User: The target is a bacterial DUF1801 domain-containing protein: MAMKKSVESVSDYISAAPAWARPILRELRRVIRTAAPKAKESISYQMPYYALDGRVAYFGAYQAHCSFHWISSEDKREFSNVLAKARVVGSTLQIPKGEKVPTTLIRRIVQAHVRRNLAKKKK
The starting binder is a nanobody: QVQLQESGGGLVQAGGSLRLSCVASGRTSSNYLRVWFRQAPGKERKFVAAIDRKGTMYAESVKGRFTISRDNAKNTVHLQMNSLKPEDTAVYYCHSYNGYTGEEYWGKGTQVTVSS

Predicted structure:
């Protein structure tokens, strides 16, 4: 299997993804950018990455699902009821092929990460 | 097509150190993201540390105590674990991920037990 060319932008990452994953990845990007408009978008650890005073989010495509990373212990406490209904495997929220993006949950998690990052910066 | 094998686990007293290794064989590349995860009994698998060509990342609970490194000539990734605590007790899994193809592989795990 030939390695794909190095990807330098989230746009390029999404364009190179399998066709089934592209709508999911575009929605993830949209939700994160809307929830954290000041976050810097880049490629880190071979995945789309967002930072604002610290880590906000990563997402990526796998063979049979897309993932949103990383669900913290604080997230599990704050969003416990909603996360219990989501496909969370370890610290990863998975969106299987053919499934809808849990847009409201992801928005709330991103907003929580931004809020907590700001609180740590003020200390 | 890629096989991952962890080694270096064992029983150690709190405050001690262990060095884990993960050897990759088969169709491998230095471009794969290499990750350590751990899973305590009855708990979910959690991220520990990652390394790729450009850097490393650590879970907050292990920063300053654990160091991930790699030897590309041997297709091996190491996890140096210092100042071990009972809460570090878990099965440690090696994971390889190619973010551009979606390929991922897991090892079978190595047990680390930290006694008080």
């Amino acid at each position: 299997m030939a390695m794909k060319k190095s990807v330098e932008s989230v746009s390029d990452y999404i364009s190179a993804a399998p066709a089934w994953a592209r709508p999911i990845l575009r929605e993830l990007r949209r939700v994160i950018r809307t929830a954290a408009p000041k976050a810097k978008e880049s490629i880190s650890y071979q995945m789309p990455y967002y930072a604002l005073d610290g880590r906000v989010a990563y997402f990526g495509a796998y063979q049979a699902h897309c993932s949103f990373h990383w669900i913290s212990s604080e997230d599990k406490r704050e969003f416990s009821n909603v996360l219990a209904k989501a496909r969370v495997v370890g610290s990863t929220l998975q969106i299987p092929k053919g499934e809808k993006v849990p847009t409201t949950l992801i928005r709330r998690i991103v907003q929580a990460h931004v809020r907590r990052n700001l609180a740590k910066k003020k200390k | 097509q890629v096989q991952l094998q962890e080694s270096g686990g064992g029983l150690v007293q709190a405050g001690g150190s262990l060095r884990l290794s993960c050897v990759a064989s088969g169709r491998t590349s230095s471009n794969y993201l290499r990750v350590w995860f751990r899973q305590a009994p009855g708990k979910e698998r959690k991220f520990v540390a990652a390394i790729d060509r450009k850097g490393t990342m650590y879970a907050e609970s292990v920063k300053g105590r654990f160091t991930i490194s790699r030897d590309n000539a041997k297709n091996t990734v190491h996890l140096q674990m210092n100042s071990l605590k009972p809460e570090d007790t878990a099965v440690y899994y090696c994971h390889s991920y190619n973010g551009y193809t979606g390929e991922e592989y897991w090892g079978k795990g190595t047990q680390v037990t930290v006694s008080s």
Where do they meet?

Model: The binder's CDR loops face target Tyr45, Gln46, Met47 and Tyr62, while its framework reaches target Trp70 and Lys76. Numbering runs sequentially along each chain. Every structure and binding outcome here is computed, not measured.

User: Would serine in place of binder Tyr32, histidine in place of Tyr97 and tyrosine in place of Asn98 disrupt binding?

Model: Yes, predicted binding is severely disrupted, with no reliable placement. In CDR3, Tyr97 packs against target Met47 and Tyr62 and hydrogen-bonds to the Ala61 backbone. Histidine may be too short for that, though the other mutations could contribute.

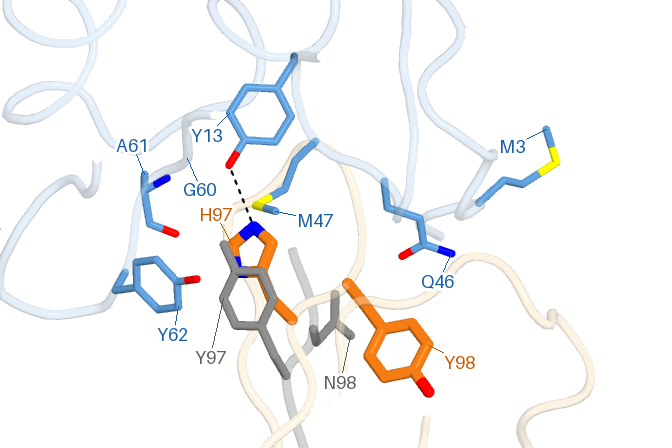
Binder mutations to His97 and Tyr98 near target Met47 and Tyr62, with old side chains gray, new ones orange and target residues blue. Each close-up shows one of several predicted models, with close polar atoms joined by dashes; a bond that most other predictions lack is treated as absent in the text.

User: Say whether tyrosine in place of Gly99 and phenylalanine in place of Glu103 hurt or help.

Model: They hurt badly in the prediction, leaving the pose uncertain. Gly99's backbone hydrogen-bonds to target Tyr13 and Gln46, so a ring may crowd that close approach.

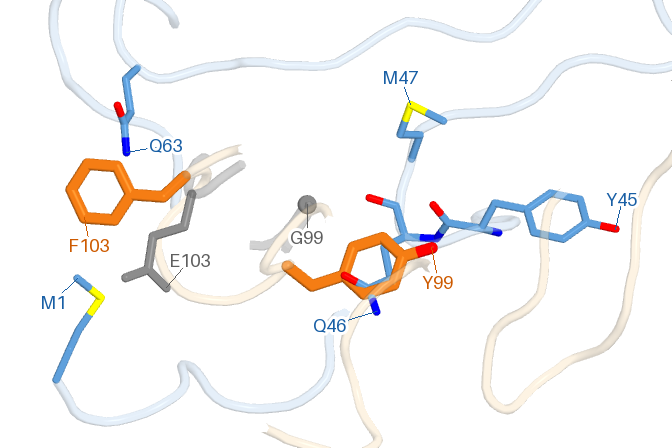
Mutations to Tyr99 and Phe103, overlaid on the earlier pose near target Gln46 and Gln63.

User: With asparagine in place of Tyr32, valine in place of Met57, histidine in place of Glu103 and tyrosine in place of Glu104, would binding suffer?

Model: Yes, heavily, and no dependable complex is predicted. Met57 in CDR2 lies against target Tyr45 and Tyr58, and Glu104 against Tyr62. Either fit could be spoiled.

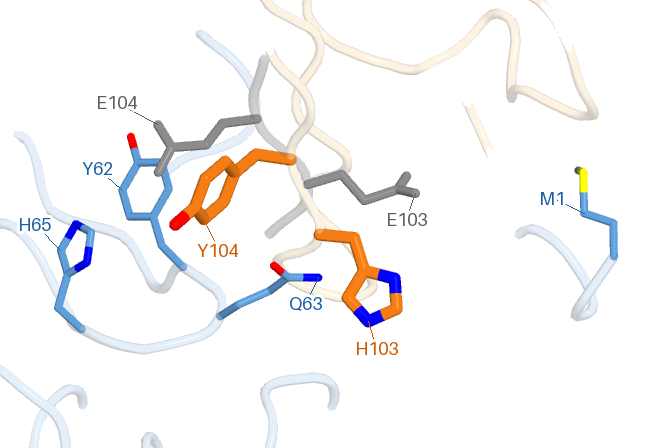
Mutations to Tyr104 and His103 near target Tyr62 and Gln63.

User: Would serine in place of Tyr32, arginine in place of Lys54, leucine in place of Gly102 and valine in place of Glu103 disrupt binding?

Model: Yes, predicted binding weakens and the pose becomes doubtful. The original residues at most graze the target, so their contacts don't explain it.

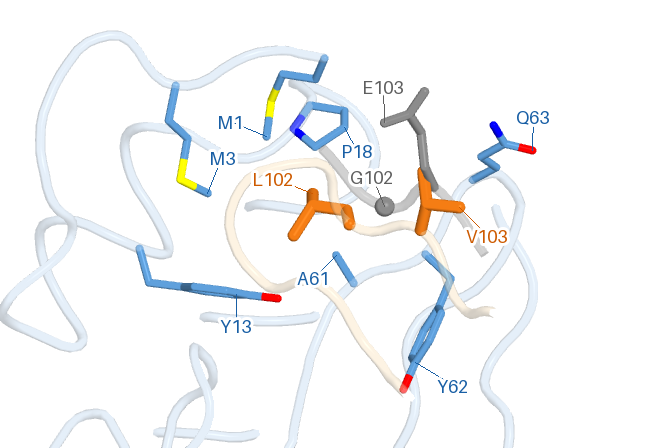
Mutations to Leu102 and Val103 near target Ala61, Tyr62 and Gln63.

User: Do asparagine in place of Asp52 and leucine in place of Tyr97 hurt or help?

Model: They hurt greatly, with no settled pose predicted. Leucine lacks the ring and hydroxyl that Tyr97 offers the target, and asparagine removes a charge beside target Tyr45. Either may matter.

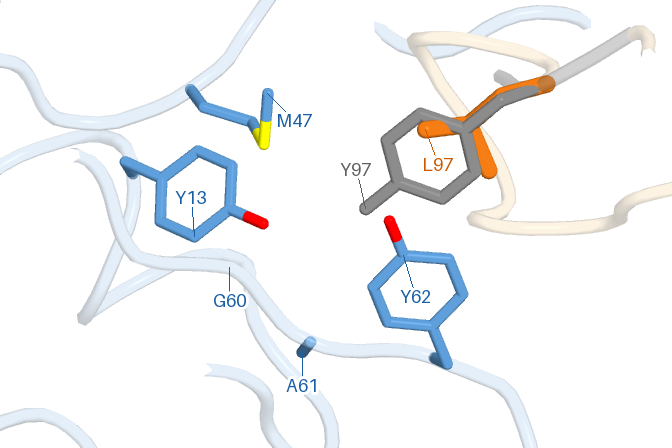
The mutation to Leu97, overlaid on the earlier pose near target Met47 and Tyr62.

User: With phenylalanine in place of Gly55, phenylalanine in place of Tyr100 and serine in place of Thr101, would binding suffer?

Model: Yes, predicted binding falls sharply, without a trustworthy pose. Phenylalanine could in principle keep Tyr100's packing against target Val7 and Gln46, so bulk at binder position 55, near target Tyr45, is a plausible culprit.

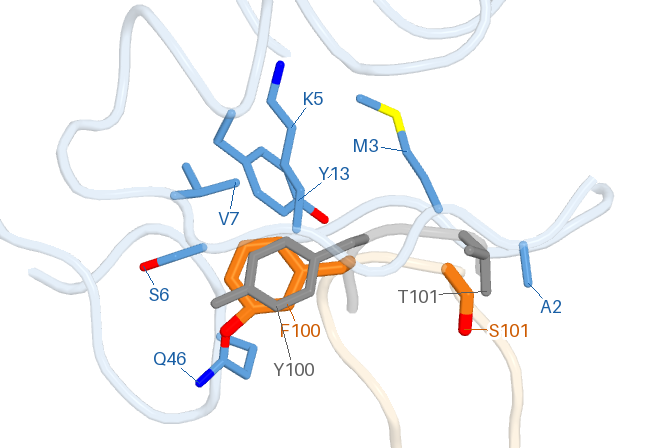
Mutations to Phe100 and Ser101 near target Val7 and Gln46.

User: Would asparagine in place of Leu33 and tyrosine in place of Gly102 disrupt binding?

Model: No, they greatly enhance predicted binding, and this mutant becomes the current lead. Where glycine only skims the surface, Tyr102 packs against target Tyr13, Ala16, Ala17, Pro18 and Ala61, and hydrogen-bonds to the Tyr13 and Ala17 backbones. Its ring and hydroxyl seem suited to a patch that mixes nonpolar surface with exposed backbone.

In CDR1, Asn33 keeps leucine's contact with target Tyr45 and adds a hydrogen bond to its backbone. The pose shifts, costing backbone hydrogen bonds from binder Asn31, Thr56 and Gly99. Neither mutation can take sole credit.

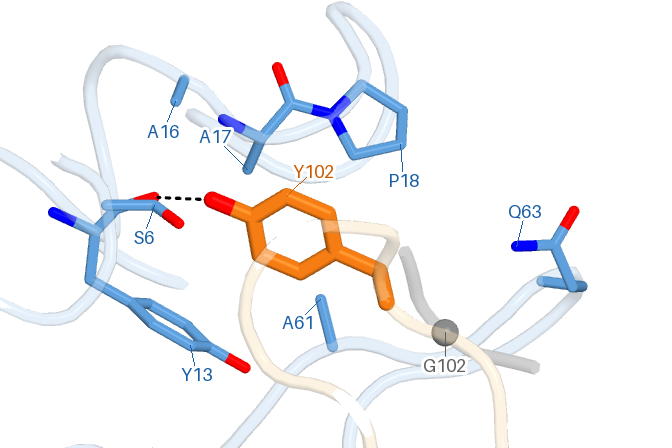
The mutation to Tyr102 beside target Tyr13, Ala16, Ala17 and Pro18.

User: Say whether alanine in place of Asn33, leucine in place of Tyr102 and leucine in place of Glu103 hurt or help.

Model: They hurt predicted binding. Ala33 still touches target Tyr45 but loses the hydrogen bond. Leu102 reaches target Pro18, Ala61 and Tyr62 but gives up Tyr13, Ala16 and Ala17, suggesting that hydrophobicity alone is insufficient. Leu103 keeps the contact with target Gln63.

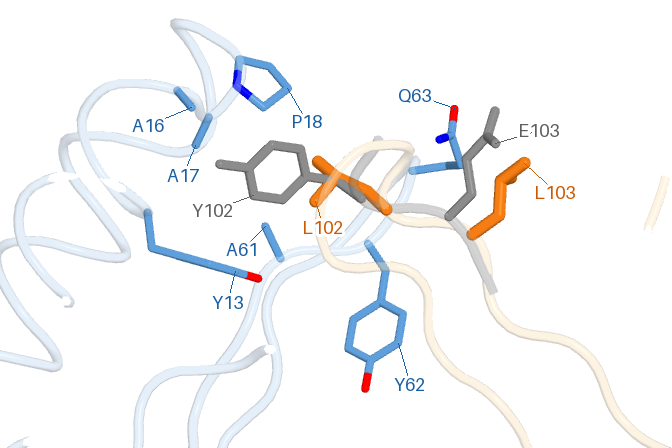
Mutations to Leu102 and Leu103 near target Pro18, Ala61 and Gln63.

User: With asparagine in place of Ile51, leucine in place of Glu103 and phenylalanine in place of Glu104, would binding suffer?

Model: Yes, a steep loss is predicted, with no clear placement. Ile51 hardly meets the target, but a polar replacement might destabilize the nanobody's core. Phe104 might also fit poorly against target Tyr62.

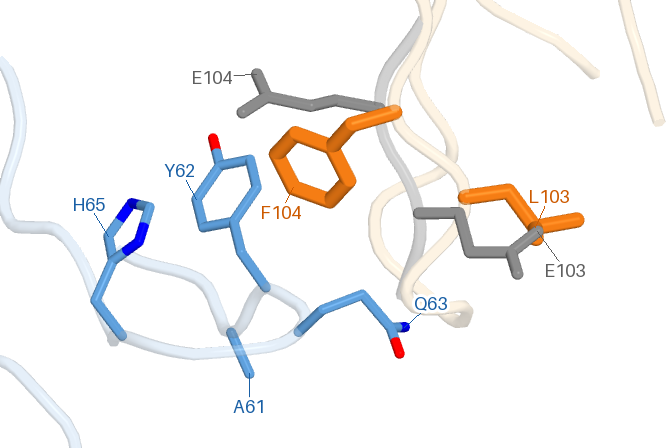
Mutations to Phe104 and Leu103, overlaid on the earlier pose near target Tyr62 and Gln63.

User: Would isoleucine in place of Val35, leucine in place of Ala50 and asparagine in place of Lys54 disrupt binding?

Model: No, predicted binding improves, making this the current lead. Ile35 reaches target Tyr45 with packing and a backbone hydrogen bond that valine lacks, while Leu50 keeps alanine's contact with it. Larger aliphatic side chains probably enclose that ring more snugly. Asn54 gives up lysine's hydrogen bond to the target Ile43 backbone, while framework Arg45 and Phe47 gain contacts with target Ser91 and Arg55, respectively.

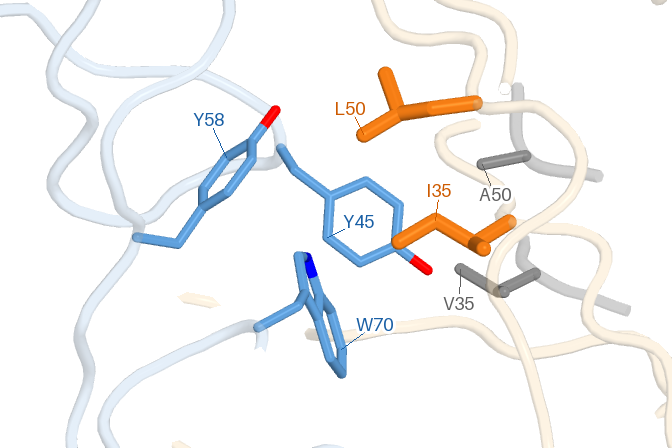
Mutations to Leu50 and Ile35 near target Tyr45, Tyr58 and Trp70.

User: Do lysine in place of Asn33, threonine in place of Asp52, serine in place of Gly99 and glutamine in place of Glu104 hurt or help?

Model: They hurt severely, and the predicted pose is unreliable. Asn33 and Asp52 hydrogen-bond to the target Tyr45 backbone, Asp52 also to Ser44, and Gly99 to Gln46. Different side-chain shapes probably upset this network.

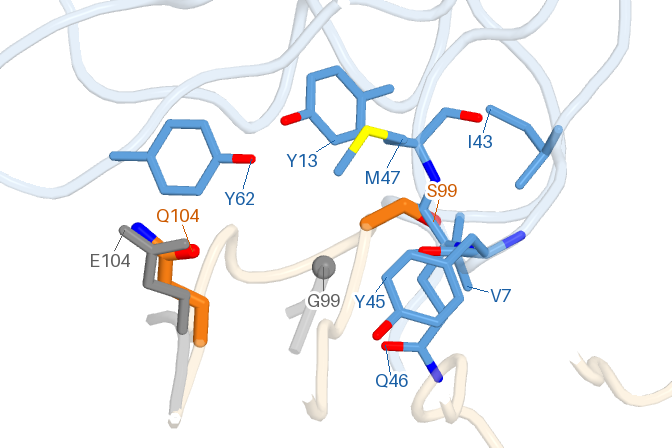
Mutations to Gln104 and Ser99, overlaid on the earlier pose near target Gln46 and Tyr62.

User: With serine in place of Tyr32, valine in place of Arg53, asparagine in place of Ser96 and isoleucine in place of Glu103, would binding suffer?

Model: No, it is predicted to improve, and this mutant is now the current lead. Ile103 packs against target Gln63, which glutamate by now only brushes, and binder Asn31 gains a hydrogen bond to target Gln46. Binder positions 32 and 53 make no lasting contact before or after. However, positions 33 and 96 lose hydrogen bonds to target Tyr45, so the contacts only partly explain the gain.

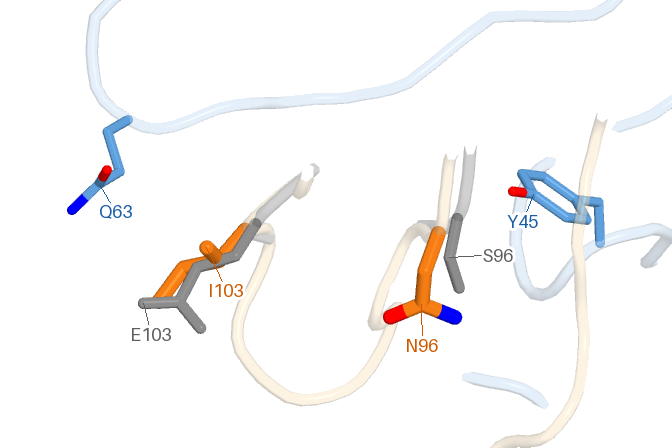
Mutations to Asn96 and Ile103 near target Tyr45 and Gln63.

User: Would serine in place of Asn98, glutamate in place of Tyr100, phenylalanine in place of Tyr102 and lysine in place of Glu104 disrupt binding?

Model: Yes, predicted binding declines. Phe102 keeps the ring's packing but loses the hydrogen bonds to the target Tyr13 and Ala17 backbones, hinting that the hydroxyl matters. Glu100 also gives up packing against target Lys4, Val7 and Gln46. Contacts at binder positions 98 and 104 are unchanged.

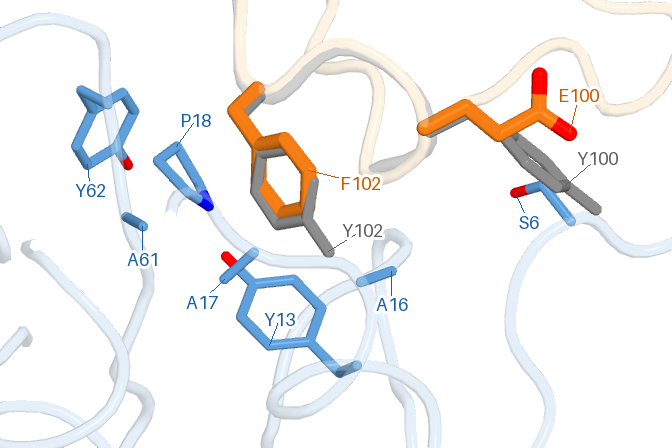
Mutations to Phe102 and Glu100 near target Ser6, Tyr13 and Ala17.

User: Say whether valine in place of Ile51, threonine in place of His95, leucine in place of Tyr100 and leucine in place of Ile103 hurt or help.

Model: They hurt greatly, with no convincing complex predicted. His95 both packs against and hydrogen-bonds to target Tyr45, which shorter threonine probably cannot match. Losing Tyr100's ring may compound that.

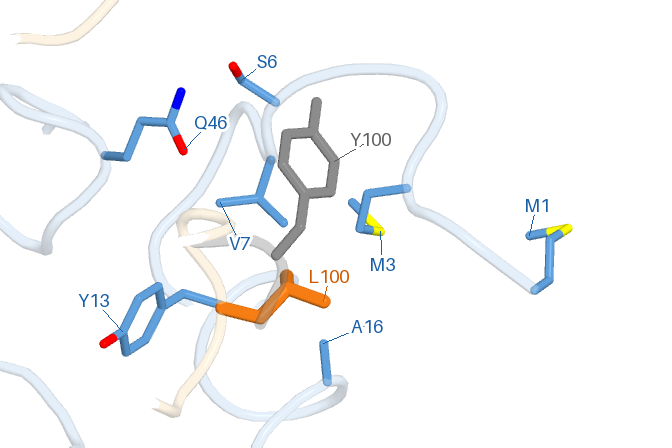
The mutation to Leu100 near target Val7 and Gln46.

User: With phenylalanine in place of Leu50, glycine in place of Tyr97 and threonine in place of Gly99, would binding suffer?

Model: Yes, drastically, and the predicted placement is uncertain. Glycine removes a side chain spanning target Tyr13, Tyr45, Gln46, Met47 and Tyr62, while Phe50 and Thr99 may crowd close contacts.

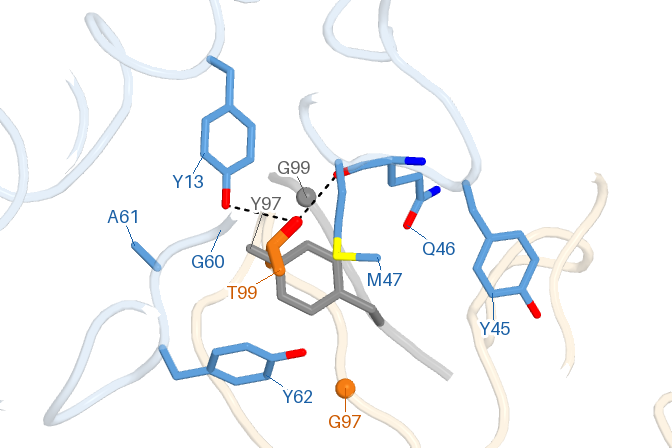
Mutations to Thr99 and Gly97 near target Gln46, Met47 and Tyr62.

User: Would leucine in place of Tyr97, glutamine in place of Tyr102 and leucine in place of Glu104 disrupt binding?

Model: Yes, predicted binding collapses, leaving no credible pose. Both tyrosines combine broad packing with hydrogen bonds to the target's backbone, which their replacements probably cannot reproduce.

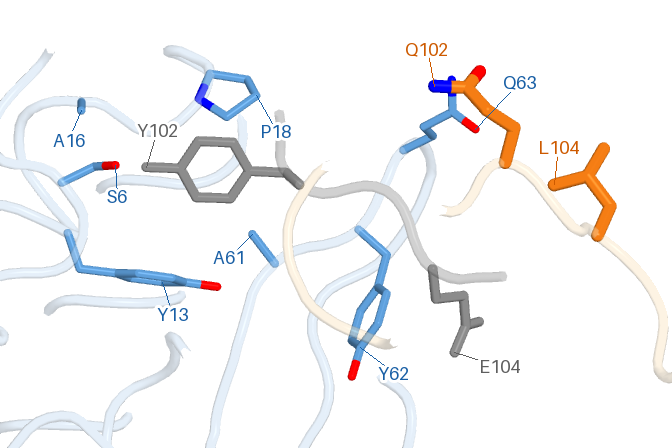
Mutations to Gln102 and Leu104, overlaid on the earlier pose near target Tyr13, Pro18 and Tyr62.

User: Which design is best overall, and what does this target want?

Model: The best carries Ser32, Asn33, Ile35, Leu50, Val53, Asn54, Asn96, Tyr102 and Ile103, with a confidently modelled interface and far better predicted binding than the start: QVQLQESGGGLVQAGGSLRLSCVASGRTSSNSNRIWFRQAPGKERKFVALIDVNGTMYAESVKGRFTISRDNAKNTVHLQMNSLKPEDTAVYYCHNYNGYTYIEYWGKGTQVTVSS

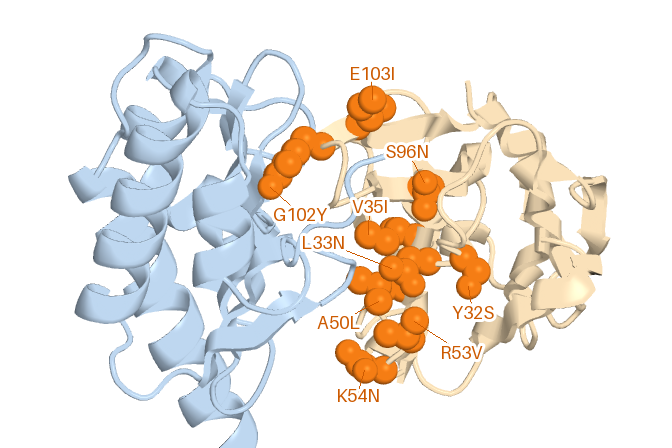
The final complex, with the target pale blue, the binder pale orange and mutated side chains as orange spheres.

The predictions favor surrounding target Tyr45 with aliphatic binder residues at 35 and 50 and polar Asn33, Asp52 and His95. In CDR3, they favor tyrosine at 97 against target Met47 and Tyr62, at 100 against Val7 and Gln46, and at 102 against Tyr13, Ala17 and Pro18. Isoleucine at 103 appears to suit target Gln63.

Since the mutations come in groups, individual preferences remain inferences. The predictions argue against adding a side chain at binder Gly99, replacing Glu104, or stripping the rings or hydroxyls from Tyr97 and Tyr102.